Side-chain swaps in a minibinder against ribosomal protein uS5

The target is the bacterial small ribosomal subunit protein uS5.

Target sequence: MPRDRFRKFDKERPKDEFESKLLDLARIAHTRAGGRKMRFRAVMITGDKKGKVGLGIAKGADVQIAIEKATRLSKKYLMTVPIVSETIPHEVAAKVGAAMVLLRPQRKGRGLVAGGTVRVVCTLAGIKNISSKILSKTGNKISNARATMEALRKLRKFEARNPKHETNSNDQNSKS

Starting binder sequence: HEYSKSELRRLIAEQYVKVRRLRHGFLNFRRLIRETVADGLISDGKRRENEAWLEAAYARVFAAVDRYDALEAELEQ

Predicted complex (target, then binder):
Amino acid sequence: MPRDRFRKFDKERPKDEFESKLLDLARIAHTRAGGRKMRFRAVMITGDKKGKVGLGIAKGADVQIAIEKATRLSKKYLMTVPIVSETIPHEVAAKVGAAMVLLRPQRKGRGLVAGGTVRVVCTLAGIKNISSKILSKTGNKISNARATMEALRKLRKFEARNPKHETNSNDQNSKS
Amino acid sequence: HEYSKSELRRLIAEQYVKVRRLRHGFLNFRRLIRETVADGLISDGKRRENEAWLEAAYARVFAAVDRYDALEAELEQ
């Protein structure tokens, strides 16, 4: 039962536009002189459901520290996904380690047809229609998440860069 | 006791912030685990392991509140 001890700490906090989800939380054995020390590793996805999404992975001495650090990293390295008509502009794939993820655009109304990790990333990015397959033989959630982020990073929205006019069909979006 | 009254007031203010942060982190962790399970990302067995860690996080909130209360009591002396 809650007691009055905690009420004095019940202040409202500002809401921001970002939502975070925990993909994985693991205990990491950490050996020190004279004993073992337990550390935790958190894998966090943060997004605004408006095209921004980030992945953060961090370790901490306790779970709260690991989650907080991973969340900060996910916000620090947000990417912008070029969302077109509630989907991605073209098919992409990426491989990170043994993990390989394929993402395909889908028509309105098809929803997210994606495995768990990919589903969470795409949801937080604000992608409403997409299909994917995790093509890796591993259940490694870190590699699957990194492959999903890498695939999203490869998405290109063909645009003229030069105000005068230019055609970029052969550039493959060479921006760095 | 080794702290002046002004030092105690500073420590109390710092501890207040720490308690709020730890309590927020605990509530956030609890929500995150519930959502991770609902999203089908972990088994019930792994959920139980993570919930044991959640209980440890709750215990840290209690410890921080205990320290806050102790600092307030010392200031009143």

All structures and outcomes here are computed predictions, not laboratory measurements.

Problem: The starting binder is the first parent. What happens when it takes Leu32Asp in helix 1 and Tyr68Asp in helix 2?

Solution: Predicted affinity is far lower. In the parent, Leu32 nestles among target Lys21, Leu22, Met44 and Ile67, while Tyr68 lies against target Lys8 and Phe9. The variant cannot be placed reliably. Carboxylates probably suit these largely nonpolar contacts poorly, though either swap could be responsible.

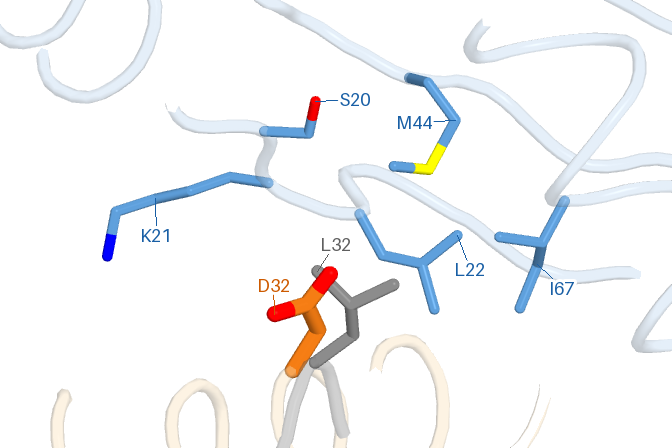
Leu32Asp laid onto the parent's pose near target Lys21, Leu22, Met44 and Ile67, with the old side chain gray, the new one orange and target residues blue. Only one of the repeated predictions is pictured each time, with dashes for its possible hydrogen bonds; the description keeps to bonds found in a majority of the models.

Problem: How does the parent respond to Val19Tyr and Thr36Trp, both in helix 1?

Solution: This variant comes out far behind in the prediction. Val19 originally touches target Phe9, and Thr36 hydrogen-bonds to the backbone of target Leu22. The bulky rings may not fit, but without a dependable model of the complex that remains a guess.

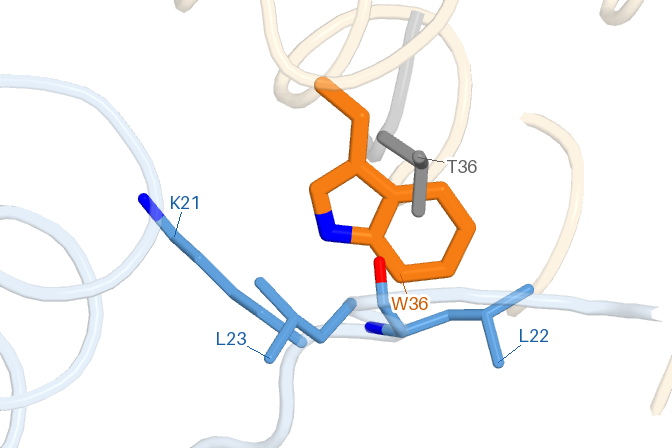
Thr36Trp beside target Lys21, Leu22 and Leu23.

Problem: What do the helix 1 swaps Arg23Lys and Thr36Phe do?

Solution: They are predicted to weaken binding. Position 23 trades a salt bridge with target Asp10 for packing and a backbone hydrogen bond at target Phe6. Phe36 spreads over target Leu22, Leu23 and Asp24 but lacks threonine's hydrogen-bonding hydroxyl. The new contacts apparently do not repay the losses.

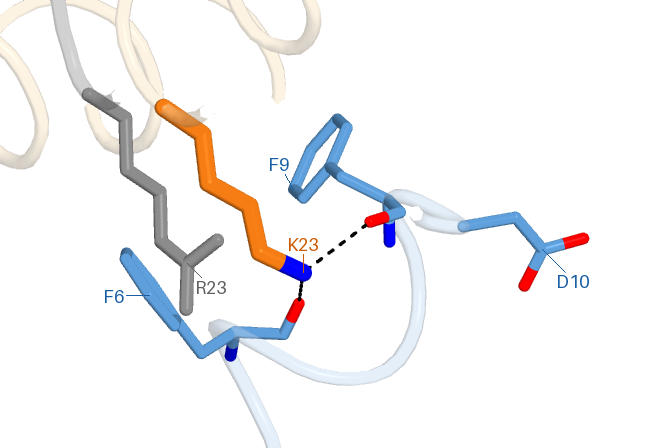
Arg23Lys with target Phe6, Phe9 and Asp10.

Problem: How does Tyr16Phe in helix 1 fare alongside Asp69Tyr in helix 2?

Solution: The variant is expected to be a much weaker binder, and its placement is uncertain. Phenylalanine lacks the hydroxyl that links Tyr16 to the backbone of target Lys8, and tyrosine cannot replace Asp69's salt bridges to target Arg5 and Lys8. Either loss could matter.

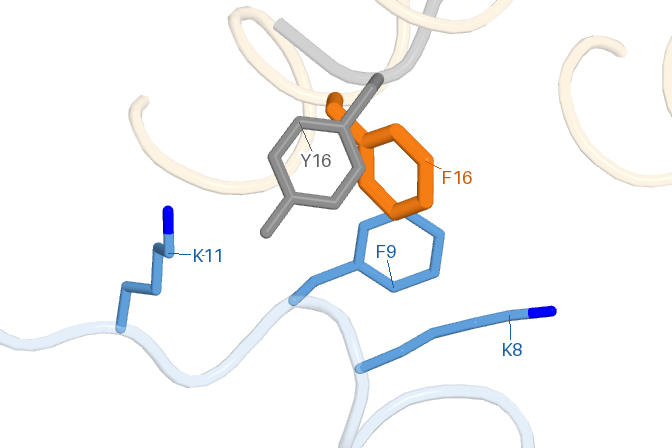
Tyr16Phe laid onto the parent's pose near target Lys8, Phe9 and Lys11.

Problem: What is the effect of Ala57Ser alone, in helix 2?

Solution: It is predicted to be beneficial, and this variant becomes the parent. Ala57 only grazes target Gln64 and serine holds no steady contact, so local contacts do not explain the gain. Elsewhere, binder Arg21 gains a salt bridge to target Glu68, while binder Asp39 and Asn50 meet target Val120 and Leu25 respectively, perhaps reflecting a subtle adjustment of the helices.

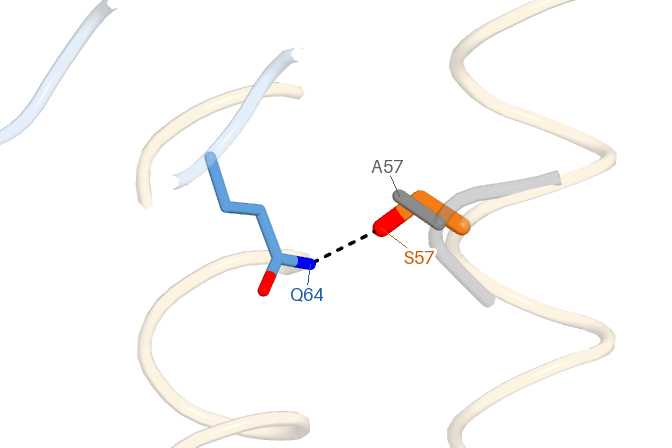
Ala57Ser near target Gln64.

Problem: What follows from Glu35Asp in helix 1 with Asn50Gln in helix 2?

Solution: The pair is predicted to be neutral, so the parent stays. Position 35 still puts a negative charge near target Glu19, and glutamine rests on target Leu25 as asparagine does. Both swaps preserve the local chemistry.

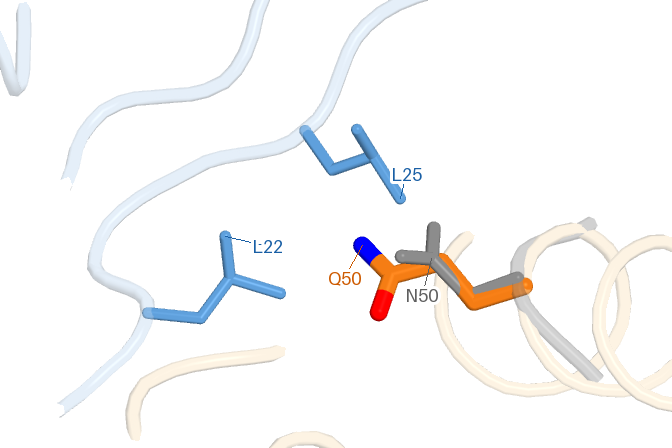
Asn50Gln with target Leu22 and Leu25.

Problem: Where do Tyr16Val in helix 1 and Phe62Asn in helix 2 leave the binder?

Solution: It falls far behind in the prediction, with no trustworthy bound arrangement. The parent sets Tyr16 against target Phe9 and Phe62 against target Phe6. Removing both rings, along with the tyrosine's hydrogen bond, plausibly undermines the fit to this target loop.

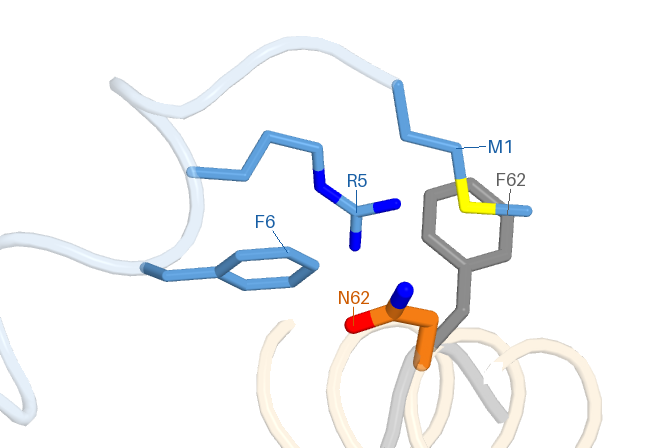
Phe62Asn laid onto the parent's pose near target Met1, Arg5 and Phe6.

Problem: How do Arg20Met in helix 1 and Trp53Tyr in helix 2 compare with the parent?

Solution: Predicted affinity is lower. Methionine keeps arginine's packing against target Phe9 and Lys11. Tryptophan covers target Leu25, Ala26, Arg27, Phe40 and Val63, whereas tyrosine misses target Ala26 and Arg27. The smaller ring is a plausible cause, though it is not tested alone.

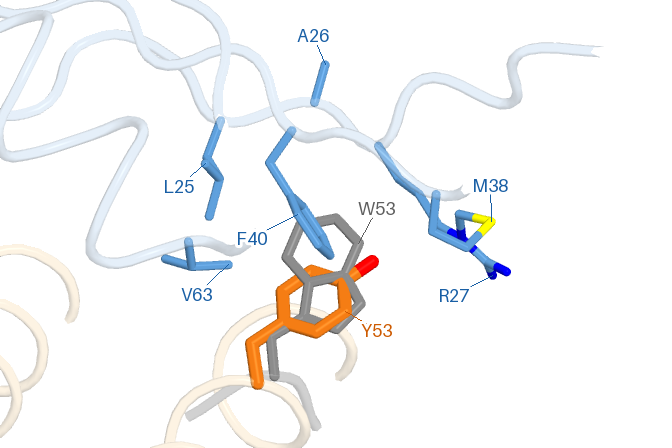
Trp53Tyr among target Leu25, Ala26, Arg27, Phe40 and Val63.

Problem: What comes of Ile42Phe in the binder's loop and Val65Ala in helix 2?

Solution: The variant comes out ahead in the prediction, and both swaps pass into the parent. Ile42 has no steady partner, and Phe42 only brushes target Leu22, Asp24 and Lys141. Valine packs against target Arg5, Phe6 and Phe9; alanine keeps the Phe6 contact and hydrogen-bonds through its backbone to target Arg5. Binder Asp39 and Lys46 also gain hydrogen bonds. The credit cannot be divided between the swaps.

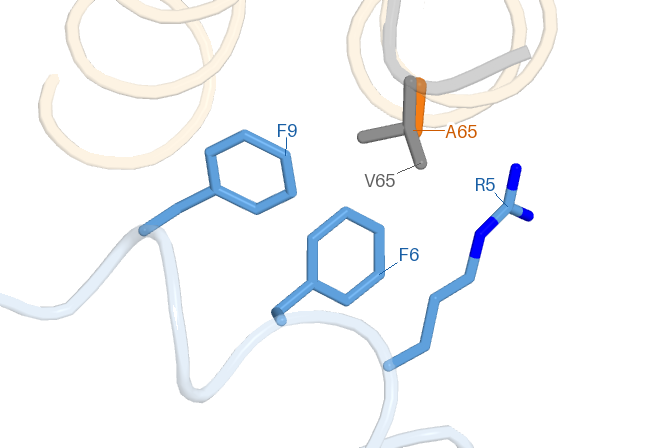
Val65Ala with target Arg5, Phe6 and Phe9.

Problem: What happens with Arg21Tyr and Thr36Arg in helix 1?

Solution: Predicted affinity is about the same, and neither is kept. Arg21 now barely reaches target Gln64, whereas tyrosine packs and hydrogen-bonds with target Gln64 and Glu68. Arg36 exchanges threonine's bond to the target Leu22 backbone for one to Leu23 and forms a salt bridge with target Asp24, but approaches the like charge of target Lys141. Gains and costs may cancel.

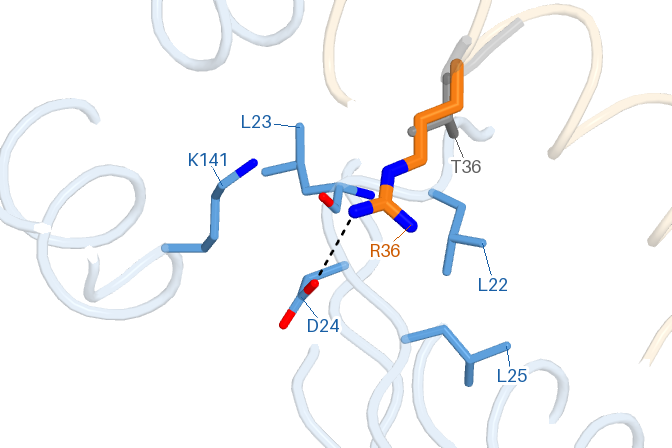
Thr36Arg near target Leu22, Leu23, Asp24 and Lys141.

Problem: What does Lys46Trp, in helix 2, do by itself?

Solution: It is predicted to be strongly deleterious. Lysine makes a salt bridge with target Asp24 and a hydrogen bond to the backbone of target Leu25. Tryptophan makes neither and merely skims target Leu22 and Leu25, suggesting that this strand needs the charged amine more than bulk.

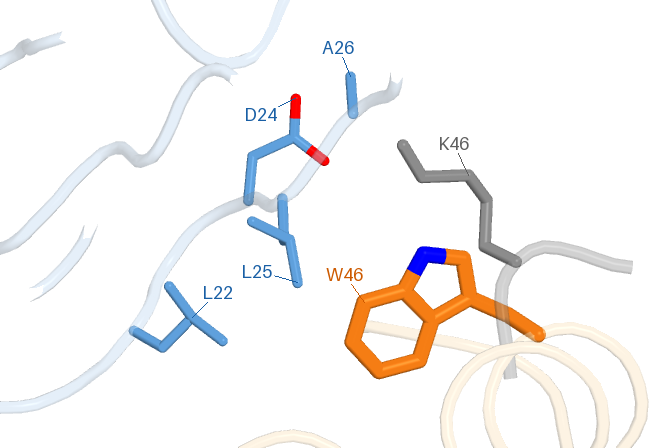
Lys46Trp beside target Leu22, Asp24 and Leu25.

Problem: How does Arg20Gln in helix 1 fare with Lys46Phe in helix 2?

Solution: A much weaker binder is expected. Glutamine keeps arginine's contact with target Phe9, bonds to that residue's backbone and touches target Lys11. Phenylalanine, however, forfeits lysine's polar links to target Asp24 and Leu25. Given Lys46Trp, position 46 is the likelier cause.

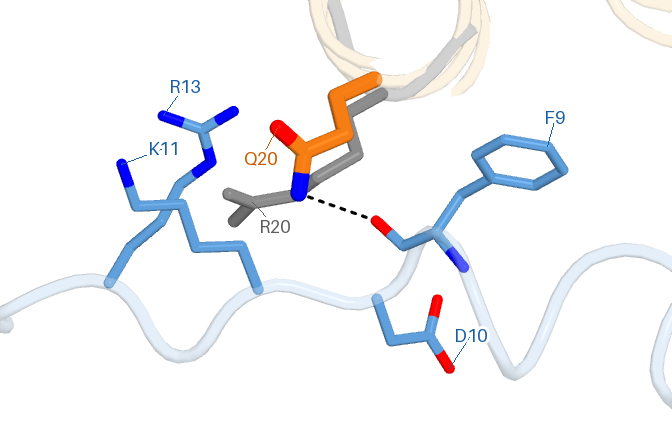
Arg20Gln with target Phe9, Asp10, Lys11 and Arg13.

Problem: What is the effect of Asn50Gly in helix 2?

Solution: The swap is predicted to weaken binding greatly. Asparagine leans on target Leu25, which glycine hardly reaches. The binder also shifts, and its distant Tyr16 loses target Lys8 and Phe9. Lost packing, perhaps with added helix flexibility, may unsettle the wider interface.

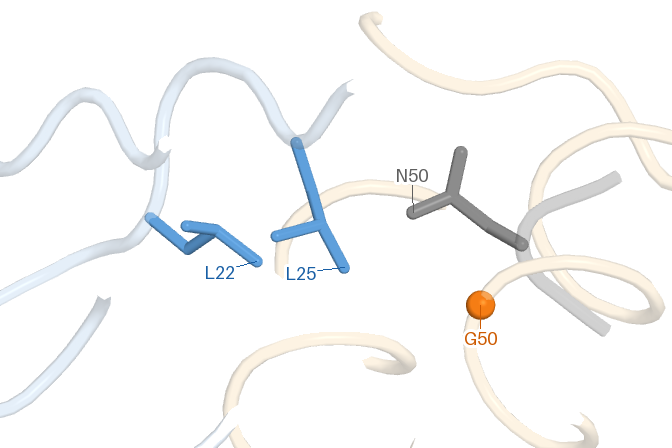
Asn50Gly near target Leu22 and Leu25.

Problem: What do Trp53Phe and Arg60Lys do together in helix 2?

Solution: They come out behind in the prediction. Lysine preserves arginine's salt bridge to target Asp62, but phenylalanine loses tryptophan's contact with target Ala26. Binder Lys46 also loses its bridge to target Asp24. As with tyrosine, a smaller ring at 53 may fit less well, though a second swap again clouds the inference.

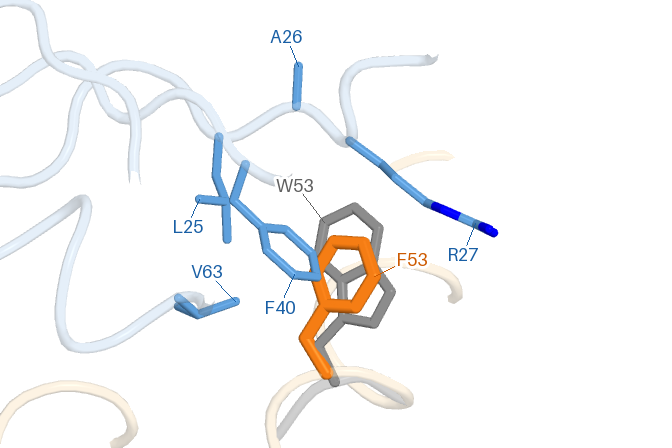
Trp53Phe among target Leu25, Ala26, Arg27, Phe40 and Val63.

Problem: How does the parent respond to Ala65Gly in helix 2?

Solution: The two come out level in the prediction, and alanine stays. Glycine gives up packing against target Phe6 but retains the hydrogen bond to target Arg5. That bond uses the binder's backbone, which may explain why glycine is tolerated here, unlike at position 50.

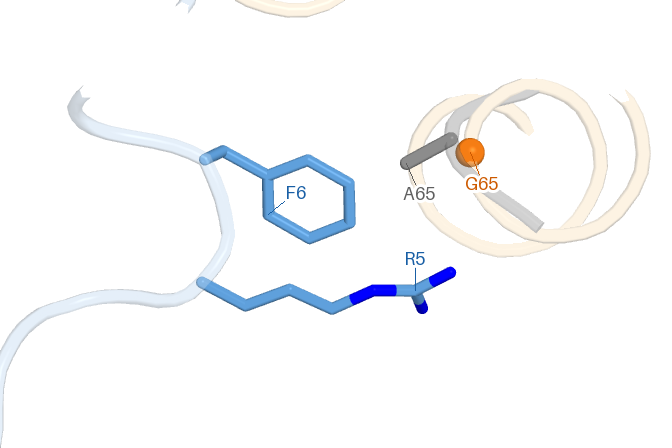
Ala65Gly beside target Arg5 and Phe6.

Problem: What results from Arg21Tyr in helix 1 with Tyr58Glu in helix 2?

Solution: The pair is predicted to strengthen binding and joins the parent. Tyr21 again replaces a glancing contact with packing and hydrogen bonds at target Gln64 and Glu68. Tyr58 scarcely meets target Pro2, and glutamate finds no lasting partner. The contacts point toward Tyr21, but it brings no net gain alongside Thr36Arg, so Glu58 may contribute.

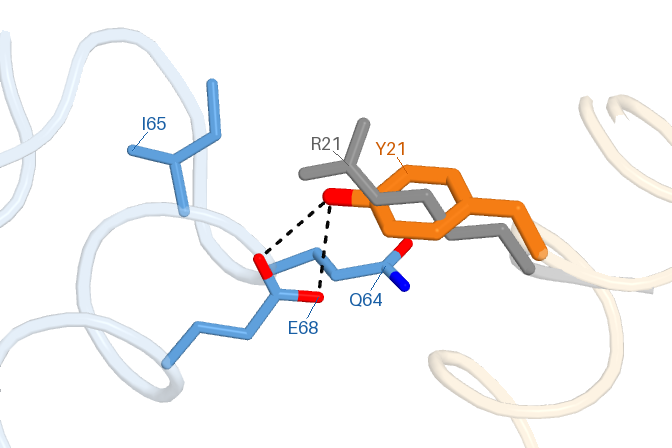
Arg21Tyr with target Gln64, Ile65 and Glu68.

Problem: What does Glu35Asp in helix 1 do alone?

Solution: It is predicted to be neutral, and the parent is unchanged. Either acid sits near target Glu19, so shortening the side chain presumably leaves any repulsion in place.

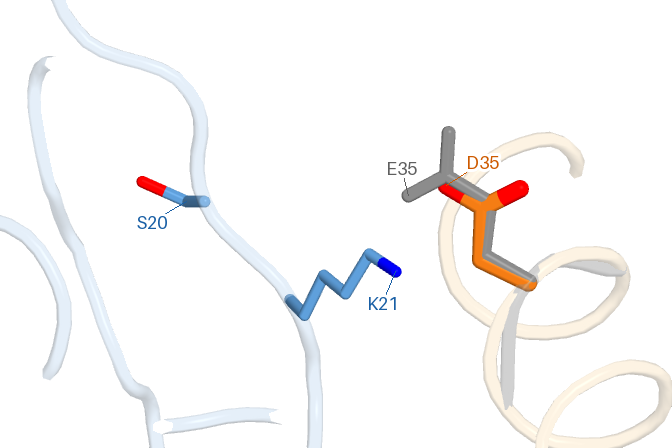
Glu35Asp near target Ser20 and Lys21.

The best variant overall carries Arg21Tyr, Ile42Phe, Ala57Ser, Tyr58Glu and Val65Ala, and its predicted affinity is far higher than the starting binder's.

Final binder sequence: HEYSKSELRRLIAEQYVKVRYLRHGFLNFRRLIRETVADGLFSDGKRRENEAWLEASEARVFAAADRYDALEAELEQ

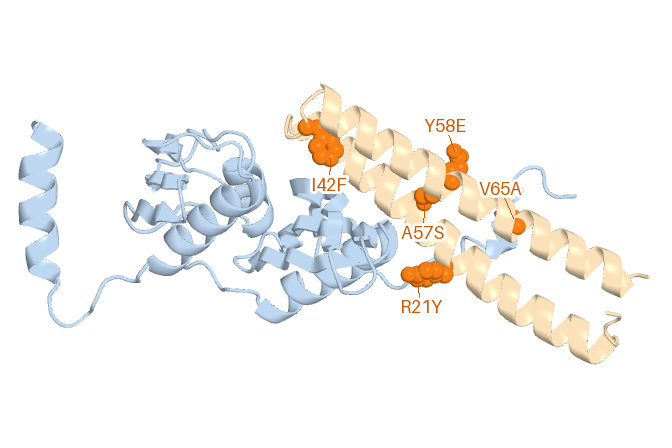
The whole final complex, with the target pale blue, the binder pale orange and side chains that differ from the start as orange spheres.

Around target Phe6 and Phe9, the predictions favor aromatic binder residues at 16, 62 and 68, a small residue at 65, and nearby charge partners: Asp69 for target Arg5 and Arg23 for target Asp10. Along the target strand from Lys21 to Arg27, they favor a nonpolar binder Leu32, a hydrogen-bond donor at 36 and the broad ring of Trp53. The best design also has Ser57 and sets Tyr21 against target Gln64 and Glu68. Most of these preferences rest on paired swaps.

The clearest interface evidence, from single swaps, favors binder Lys46 opposite target Asp24 and a side chain at 50 that reaches target Leu25. The predictions disfavor aromatics at 46 and glycine at 50 and, less certainly, acids at 32 and 68, bulky rings at 19 and 36, and smaller rings at 53.